Shaping a minibinder against a bacterial acyltransferase

The target is an acyltransferase from Gammaproteobacteria, or possibly one domain of it: MKKAMRYLISIVIFKVFGGVKNARYLGVTVGNVSRIYTRYFGSEPFLVEIGNNVTISSNVTFLTHDGSYSLVSEENRRYYKFGRITIGNNVFVGANSTILPGVTIGDNVVIGTCSVVTKSVPSNTVYAGNPARFIKSFDSFSDSVTSSSNRNSHRSRNESYKDWVLKQL

The starting design is a helical minibinder of 76 residues: DRDDVLEVLDEIIEELEALNDDDDEDGDEFDAFLAQLREMEQEVASASSSEDFEALVEAFIDLADEAMDFLSRRRR

Structure prediction before any mutation:
């Protein structure tokens, strides 16, 4: 009952007021200047904390409990292992990634697309893969970007988004 | 997209109707919630500014939450 209604209301909030307001409605702590493009914060969204200047891309899934422990419980009892997920500041989480319970992602971190983050990620790193592994330091990532001559032009007031994008190629 | 939002508002109303599967004593009061939500849906559909649209959607959500609370108190 309440789950179905909360789900529908969450869709409306997401579409009308944006992902940050929706995350906060669900009980997620979200800092300033963050961009949230997913609705999938798990069954315990109050266990998720997201810092400042964080981008959570589309279809990122937060898993706040692990039910597999039920397989080793005595007497076939249901057992859930809950875990907080904490994301620091200046973080980008690539689309379609999954973050497991108990993971802490530090500051200045990039998580590549389609990654499964099974363990905490240190600050100032780039991680990717399934399971996610160290790729490079954030400094190396930053250097490769700043050495590039490719920068977006400013979008003209009357220029459509499509036309502007096509000019950046 | 306004049309996408309106479709979800309609689903919210349908879900509330399904949850109130007939109790004679509570039918009139809950029918009032449903009537108000349908009226608000029409106001959202005809909103002329984004400010009005957003305010009406927020009011719709608040009323839908109130309707759910009403049903929850009846269930014990």
């Amino acid at each position: 009952m309440k789950k179905a209604m909360r789900y529908l209301i969450s869709i409306v909030i997401f579409k009308v007021f944006g992902g940050v307001k929706n995350a906060r409605y669900l009980g997620v702590t979200v800092g300033n200047v963050s961009r949230i493009y997913t609705r999938y914060f798990g069954s315990e969204p109050f266990l998720v904390e997201i810092g400042n200047n964080v981008t959570i891309s589309s279809n990122v899934t937060f898993l706040t409990h692990d039910g597999s422990y039920s397989l080793v419980s005595e007497e076939n009892r249901r057992y859930y292992k809950f875990g907080r997920i904490t994301i620091g500041n200046n973080v980008f989480v690539g689309a379609n990634s999954t973050i497991l319970p108990g993971v802490t992602i530090g500051d200045n971190v990039v998580i590549g697309t389609c990654s499964v983050v099974t363990k905490s990620v240190p600050s100032n790193t780039v991680y990717a893969g399934n399971p996610a592994r160290f790729i490079k330091s954030f400094d190396s990532f930053s250097d490769s970007v700043t050495s590039s001559s490719n920068r977006n032009s400013h979008r003209s007031r009357n220029e459509s988004y499509k036309d502007w994008v096509l000019k950046q190629l | 997209d306004r049309d996408d939002v309106l479709e979800v508002l309609d689903e919210i109303i349908e879900e509330l109707e399904a949850l109130n599967d007939d109790d004679d004593e509570d039918g009139d009061e809950f029918d009032a919630f449903l009537a108000q939500l349908r009226e608000m849906e029409q106001e959202v559909a005809s909103a002329s500014s984004s400010e009005d649209f957003e305010a009406l959607v927020e009011a719709f959500i608040d009323l839908a939450d109130e309707a759910m609370d009403f049903l929850s108190r009846r269930r014990r």

The site is a largely helical, hydrophobic strip near the target's N terminus, formed by M1, A4, M5, L8, I9, I11, V12, I13, V16 and F17, with K2, K15, K21 and Y25 supplying polar groups. The binder lays its first and third helices against it. All effects described here, both contacts and outcomes, are computed from predicted structures of the interface rather than measured.

1. The first candidate changes V to Y at position 8 and I to A at position 12, in the binder's first helix. The valine touches target L8, I11 and V12, and the isoleucine target M5, L8 and I9. Computed binding stays level, so the starting design stands. The tyrosine adds target K15, the alanine keeps only target M5, and the third helix picks up target I13 and Y25. Gains and losses may cancel.

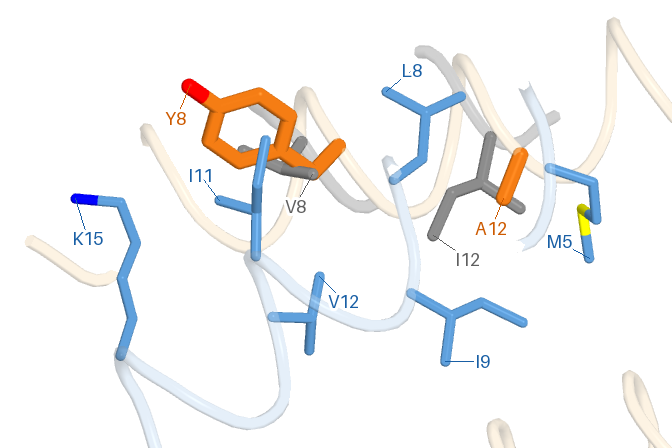
V to Y at position 8 and I to A at position 12 near target M5, L8, I9 and K15, with old side chains gray, new ones orange and target residues blue. In every panel, a dashed line is a polar contact in that particular model; the text follows the consensus of the predictions, so the two can differ.

2. In the third helix, D to E at position 65 accompanies M to Q at position 68. The aspartate only grazes target I9 and Y25, while the methionine rests on target M5. This candidate ranks higher and becomes the best design so far. Binder E65 packs against target I9 and hydrogen bonds to Y25, probably because its extra methylene extends its reach. Binder Q68 keeps target M5, and binder E15 gains target A4. Both mutations carry forward, their contributions unseparated.

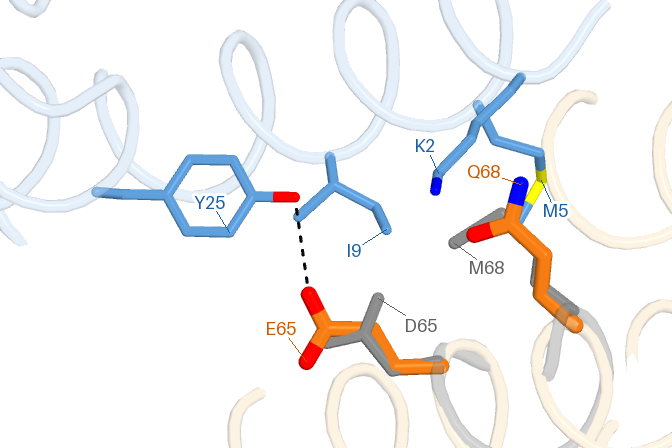
D to E at position 65 and M to Q at position 68, with target K2, M5, I9 and Y25.

3. Next come L to Y at position 16, F to S at position 53 and I to W at position 61, replacing residues that touch target M5, V16 and I9, respectively. Computed binding goes down sharply, and the mutations are dropped. The binder cannot be placed reliably. The larger rings may crowd the interface, while serine gives up hydrophobic surface.

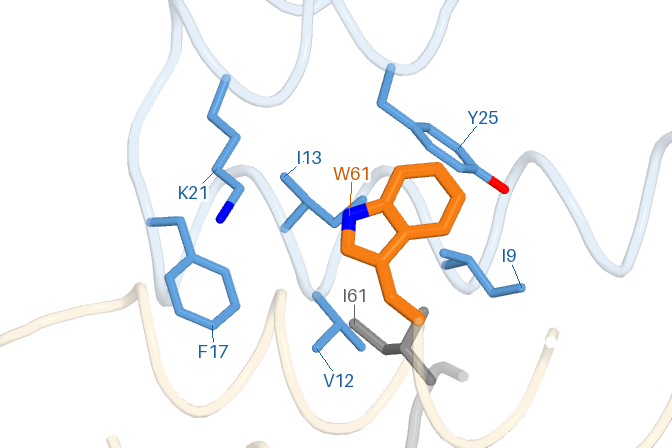
I to W at position 61, overlaid on the earlier pose near target I9, V12, I13 and F17.

4. This candidate makes I to L at position 61, which contacts target I9, and L to V at position 63, which has no stable target partner. It underperforms the best design so far in silico. The new leucine retains target I9 and adds V12, so the contacts do not explain the loss. Valine's lower helix propensity might contribute.

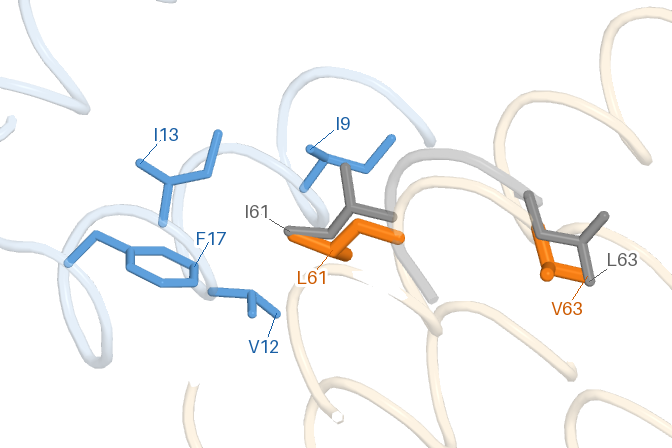
I to L at position 61 and L to V at position 63, with target I9, V12, I13 and F17.

5. The first helix takes E to L at position 15, beside target A4 and M5, and L to Q at position 19, beside target M1. Predicted binding is about the same, and the pair is set aside. The contacts survive and the new leucine adds target L8, suggesting that these positions accept both polar and nonpolar chains.

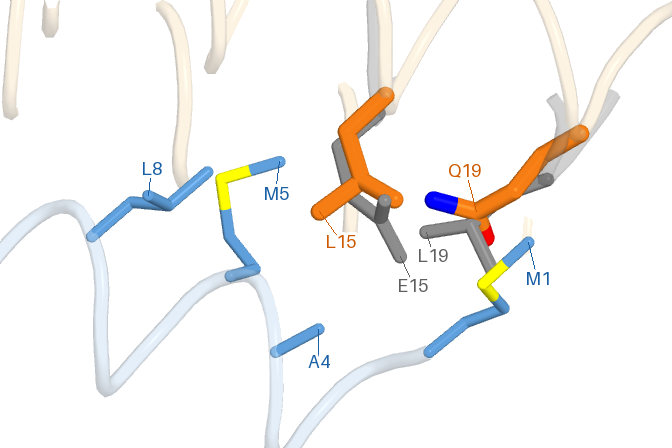
E to L at position 15 and L to Q at position 19, with target M1, A4, M5 and L8.

6. F to M at position 30 alters a second-helix residue with no lasting target contact, and E to K at position 54 alters one touching target F17. The ranking hardly moves, and the candidate is not kept. Lysine lies against target V16 and F17, presumably using its hydrocarbon stem, while binder E15 loses target A4.

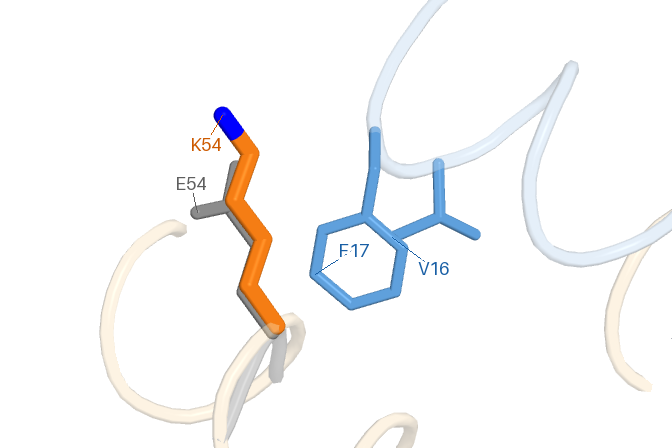
E to K at position 54, beside target V16 and F17.

7. L to I at position 19 comes with E to A at position 65. The leucine meets target M1, and the glutamate target I9 and Y25. The result is a predicted loss. Isoleucine still meets target M1 and binder I61 gains target V12, but alanine reaches neither former partner, making the shortened side chain the likelier cause.

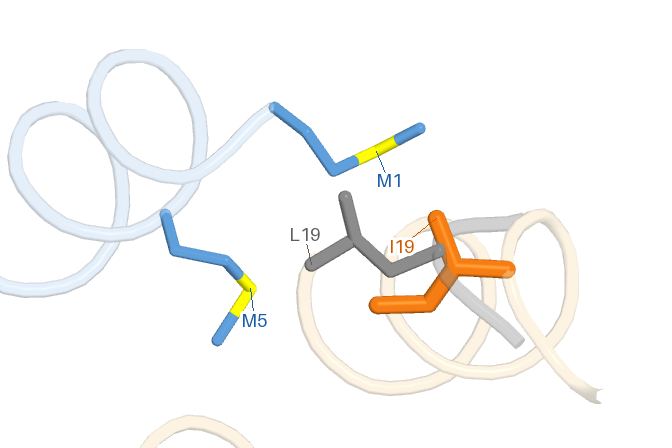
L to I at position 19, beside target M1 and M5.

8. Here the mutations are L to F at position 19, next to target M1, and E to Q at position 58, which brushes target F17 and K21. Computed binding holds steady, and neither is adopted. Phenylalanine keeps target M1, and glutamine hydrogen bonds to target K21. Such a bond may gain little because it competes with water.

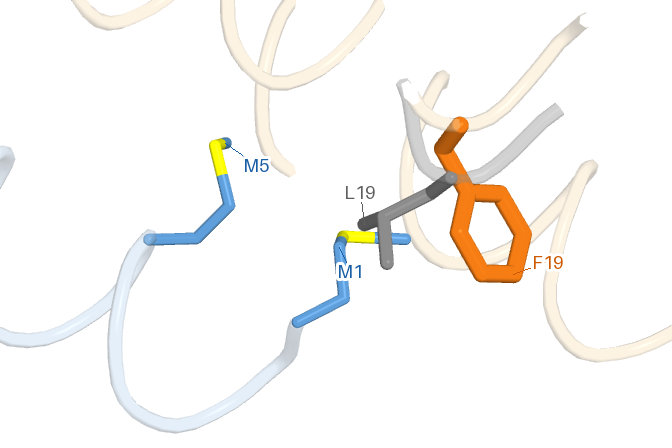
L to F at position 19, beside target M1 and M5.

9. L to K at position 19 and E to H at position 54 replace the partners of target M1 and F17, respectively. The candidate is predicted to bind worse. Histidine covers target V16 and F17, and binder E15 loses target A4, a pattern tolerated in candidate 6. Lysine's loss of steady contact with target M1 is therefore the more plausible cause.

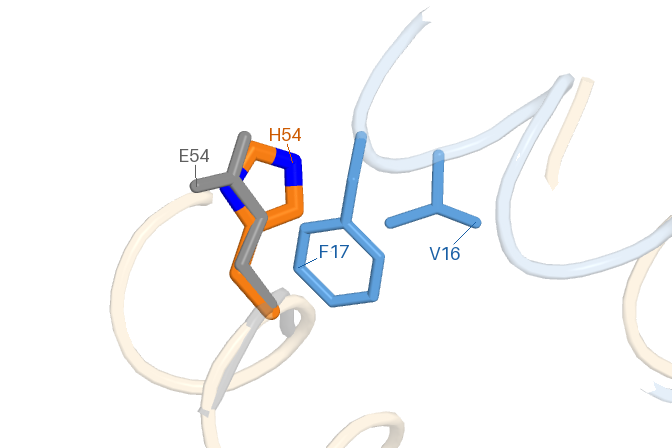
E to H at position 54, beside target V16 and F17.

10. This candidate pairs L to K at position 9, which rests on target V12, with E to Y at position 58, at the fringe of target F17 and K21. It ranks far lower, and no dependable bound arrangement emerges. Burying a charge against valine could be costly, although the tyrosine may also interfere.

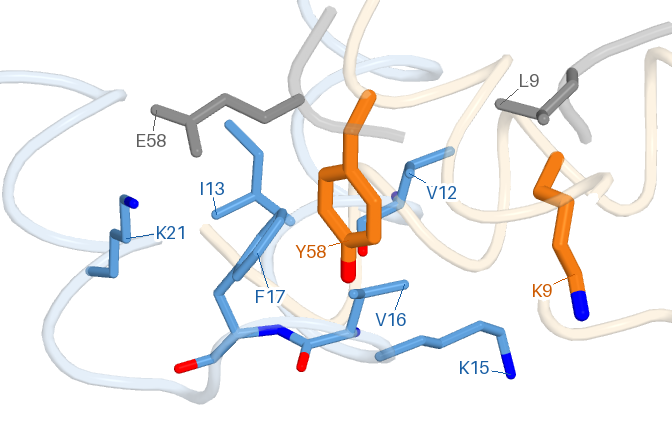
L to K at position 9 and E to Y at position 58, overlaid on the earlier pose near target V12, V16, F17 and K21.

11. The first helix receives I to V at position 12, E to A at position 15 and L to M at position 19. On the target, the isoleucine touches M5, L8 and I9, the glutamate A4 and M5, and the leucine M1. A large predicted loss follows. Valine misses target I9 and alanine merely skims target L8, while methionine retains target M1. The shorter chains probably leave the interface underpacked.

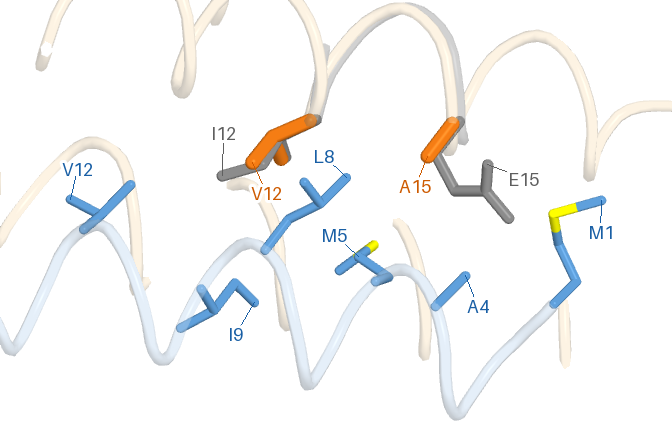
I to V at position 12 and E to A at position 15, with target A4, M5, L8 and I9.

12. E to Y at position 11, I to W at position 12 and Q to I at position 68 arrive together. The glutamate contacts target L8, the isoleucine target M5, L8 and I9, and the glutamine target M5. The candidate underperforms badly in silico. Its placement is too uncertain to assign contacts, but tryptophan may be too large for the space isoleucine fills.

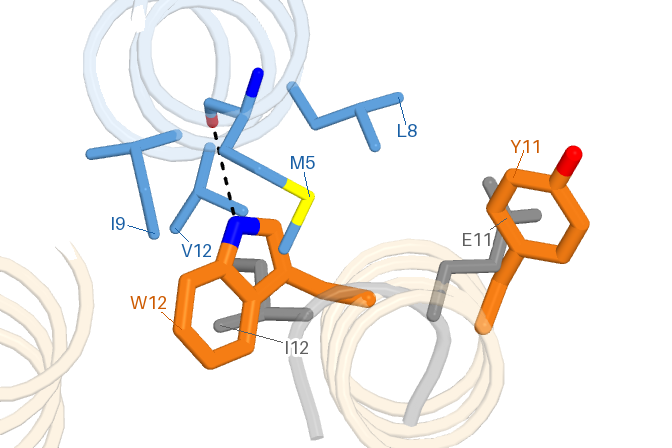
I to W at position 12 and E to Y at position 11, with target M5, L8, I9 and V12.

13. The mutations are L to T at position 9, L to I at position 19 and V to Y at position 57. The leucines touch target V12 and M1, respectively, and the valine target V16 and F17. Computed binding goes far down, with no trustworthy model of the complex. Threonine may offer too little hydrophobic surface, and tyrosine too much bulk.

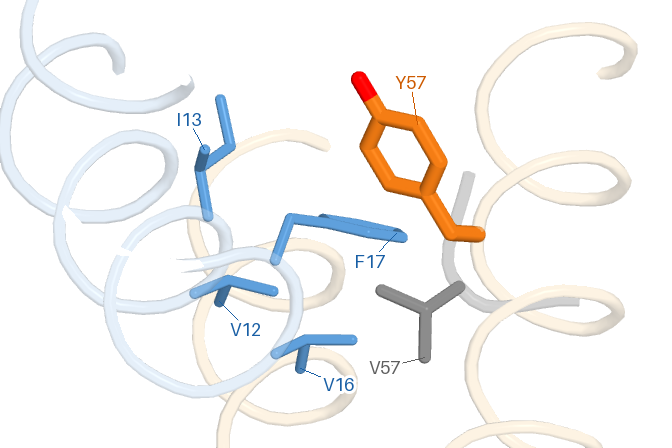
V to Y at position 57, overlaid on the earlier pose near target V12, I13, V16 and F17.

14. E to R at position 15, L to A at position 19 and A to G at position 64 are combined. The glutamate meets target A4 and M5, the leucine target M1, and the alanine just reaches target M5. The candidate is predicted to bind much worse. Arginine touches only target L8, the new alanine keeps target M1, and glycine has no stable partner. Lost packing and a helix loosened by glycine could both matter.

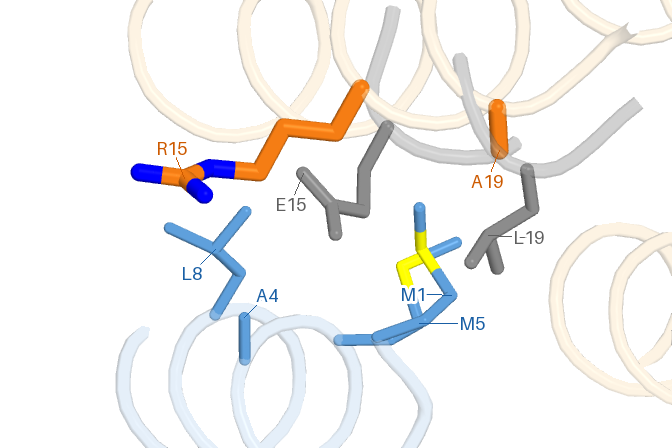
E to R at position 15 and L to A at position 19, with target M1, A4, M5 and L8.

15. This candidate joins L to Q at position 19, E to Q at position 43 and E to K at position 54. Binder L19 touches target M1, binder E54 touches target F17, and second-helix E43 has no steady partner. It outperforms candidate 2 in silico and becomes the best design so far. Binder Q19 keeps target M1, the lysine spans target V16 and F17, and binder E15 adds target L8, although binder E65 loses its hydrogen bond to target Y25. Binder Q19 and K54 each appeared earlier without a gain, so no single mutation earns the credit. Reducing the binder's considerable negative charge may help.

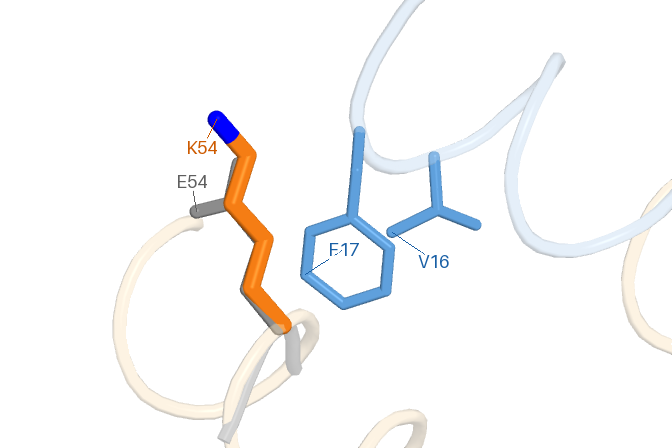
E to K at position 54, beside target V16 and F17.

16. E to A at position 58 shortens a residue grazing target F17 and K21, and R to M at position 75 changes a loop residue without stable target contact. Computed binding is essentially unchanged, and neither is kept. Alanine still grazes target F17, suggesting that the glutamate contributes little.

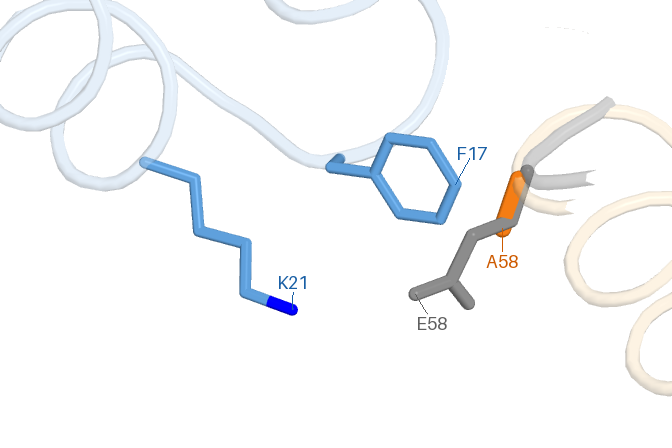
E to A at position 58, beside target F17 and K21.

The best design overall is candidate 15, which carries Q19, Q43, K54, E65 and Q68 and ranks far higher than the start, with a confidently predicted interface: DRDDVLEVLDEIIEELEAQNDDDDEDGDEFDAFLAQLREMEQQVASASSSEDFKALVEAFIDLAEEAQDFLSRRRR

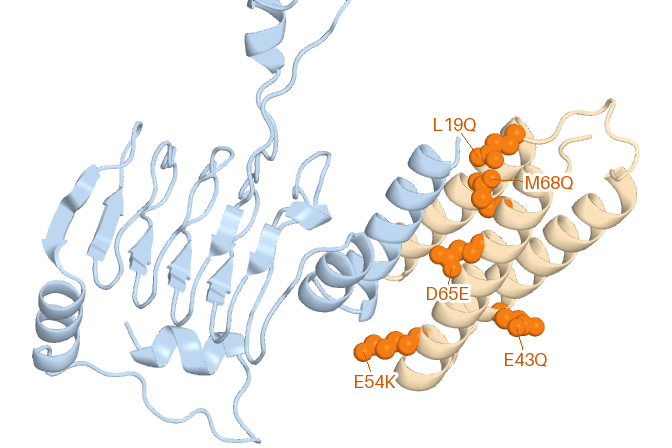
The final complex, with the target pale blue, the binder pale orange and side chains that differ from the start as orange spheres.

The predictions favor a closely fitted hydrophobic face against this target. In the binder's first helix, V5, V8, L9, I12 and L16 cover the target strip from M5 to V16. In its third, F53 and V57 meet the target's V16 and F17 patch, and binder I61 meets target I9. Around them, the predictions favor long polar side chains that can pack with their stems: E11, E15, Q19, K54 and E65. The hydrogen bond to target Y25 appears dispensable, and position 19 accepts several residues that maintain contact with target M1.

The predictions disfavor candidates with lysine or threonine at position 9, large aromatics at 12, 16, 57 or 61, shortening at both 12 and 15, glycine at 64, or alanine at 65. Each came with other mutations, so these are cautions about combinations rather than proven effects of single residues.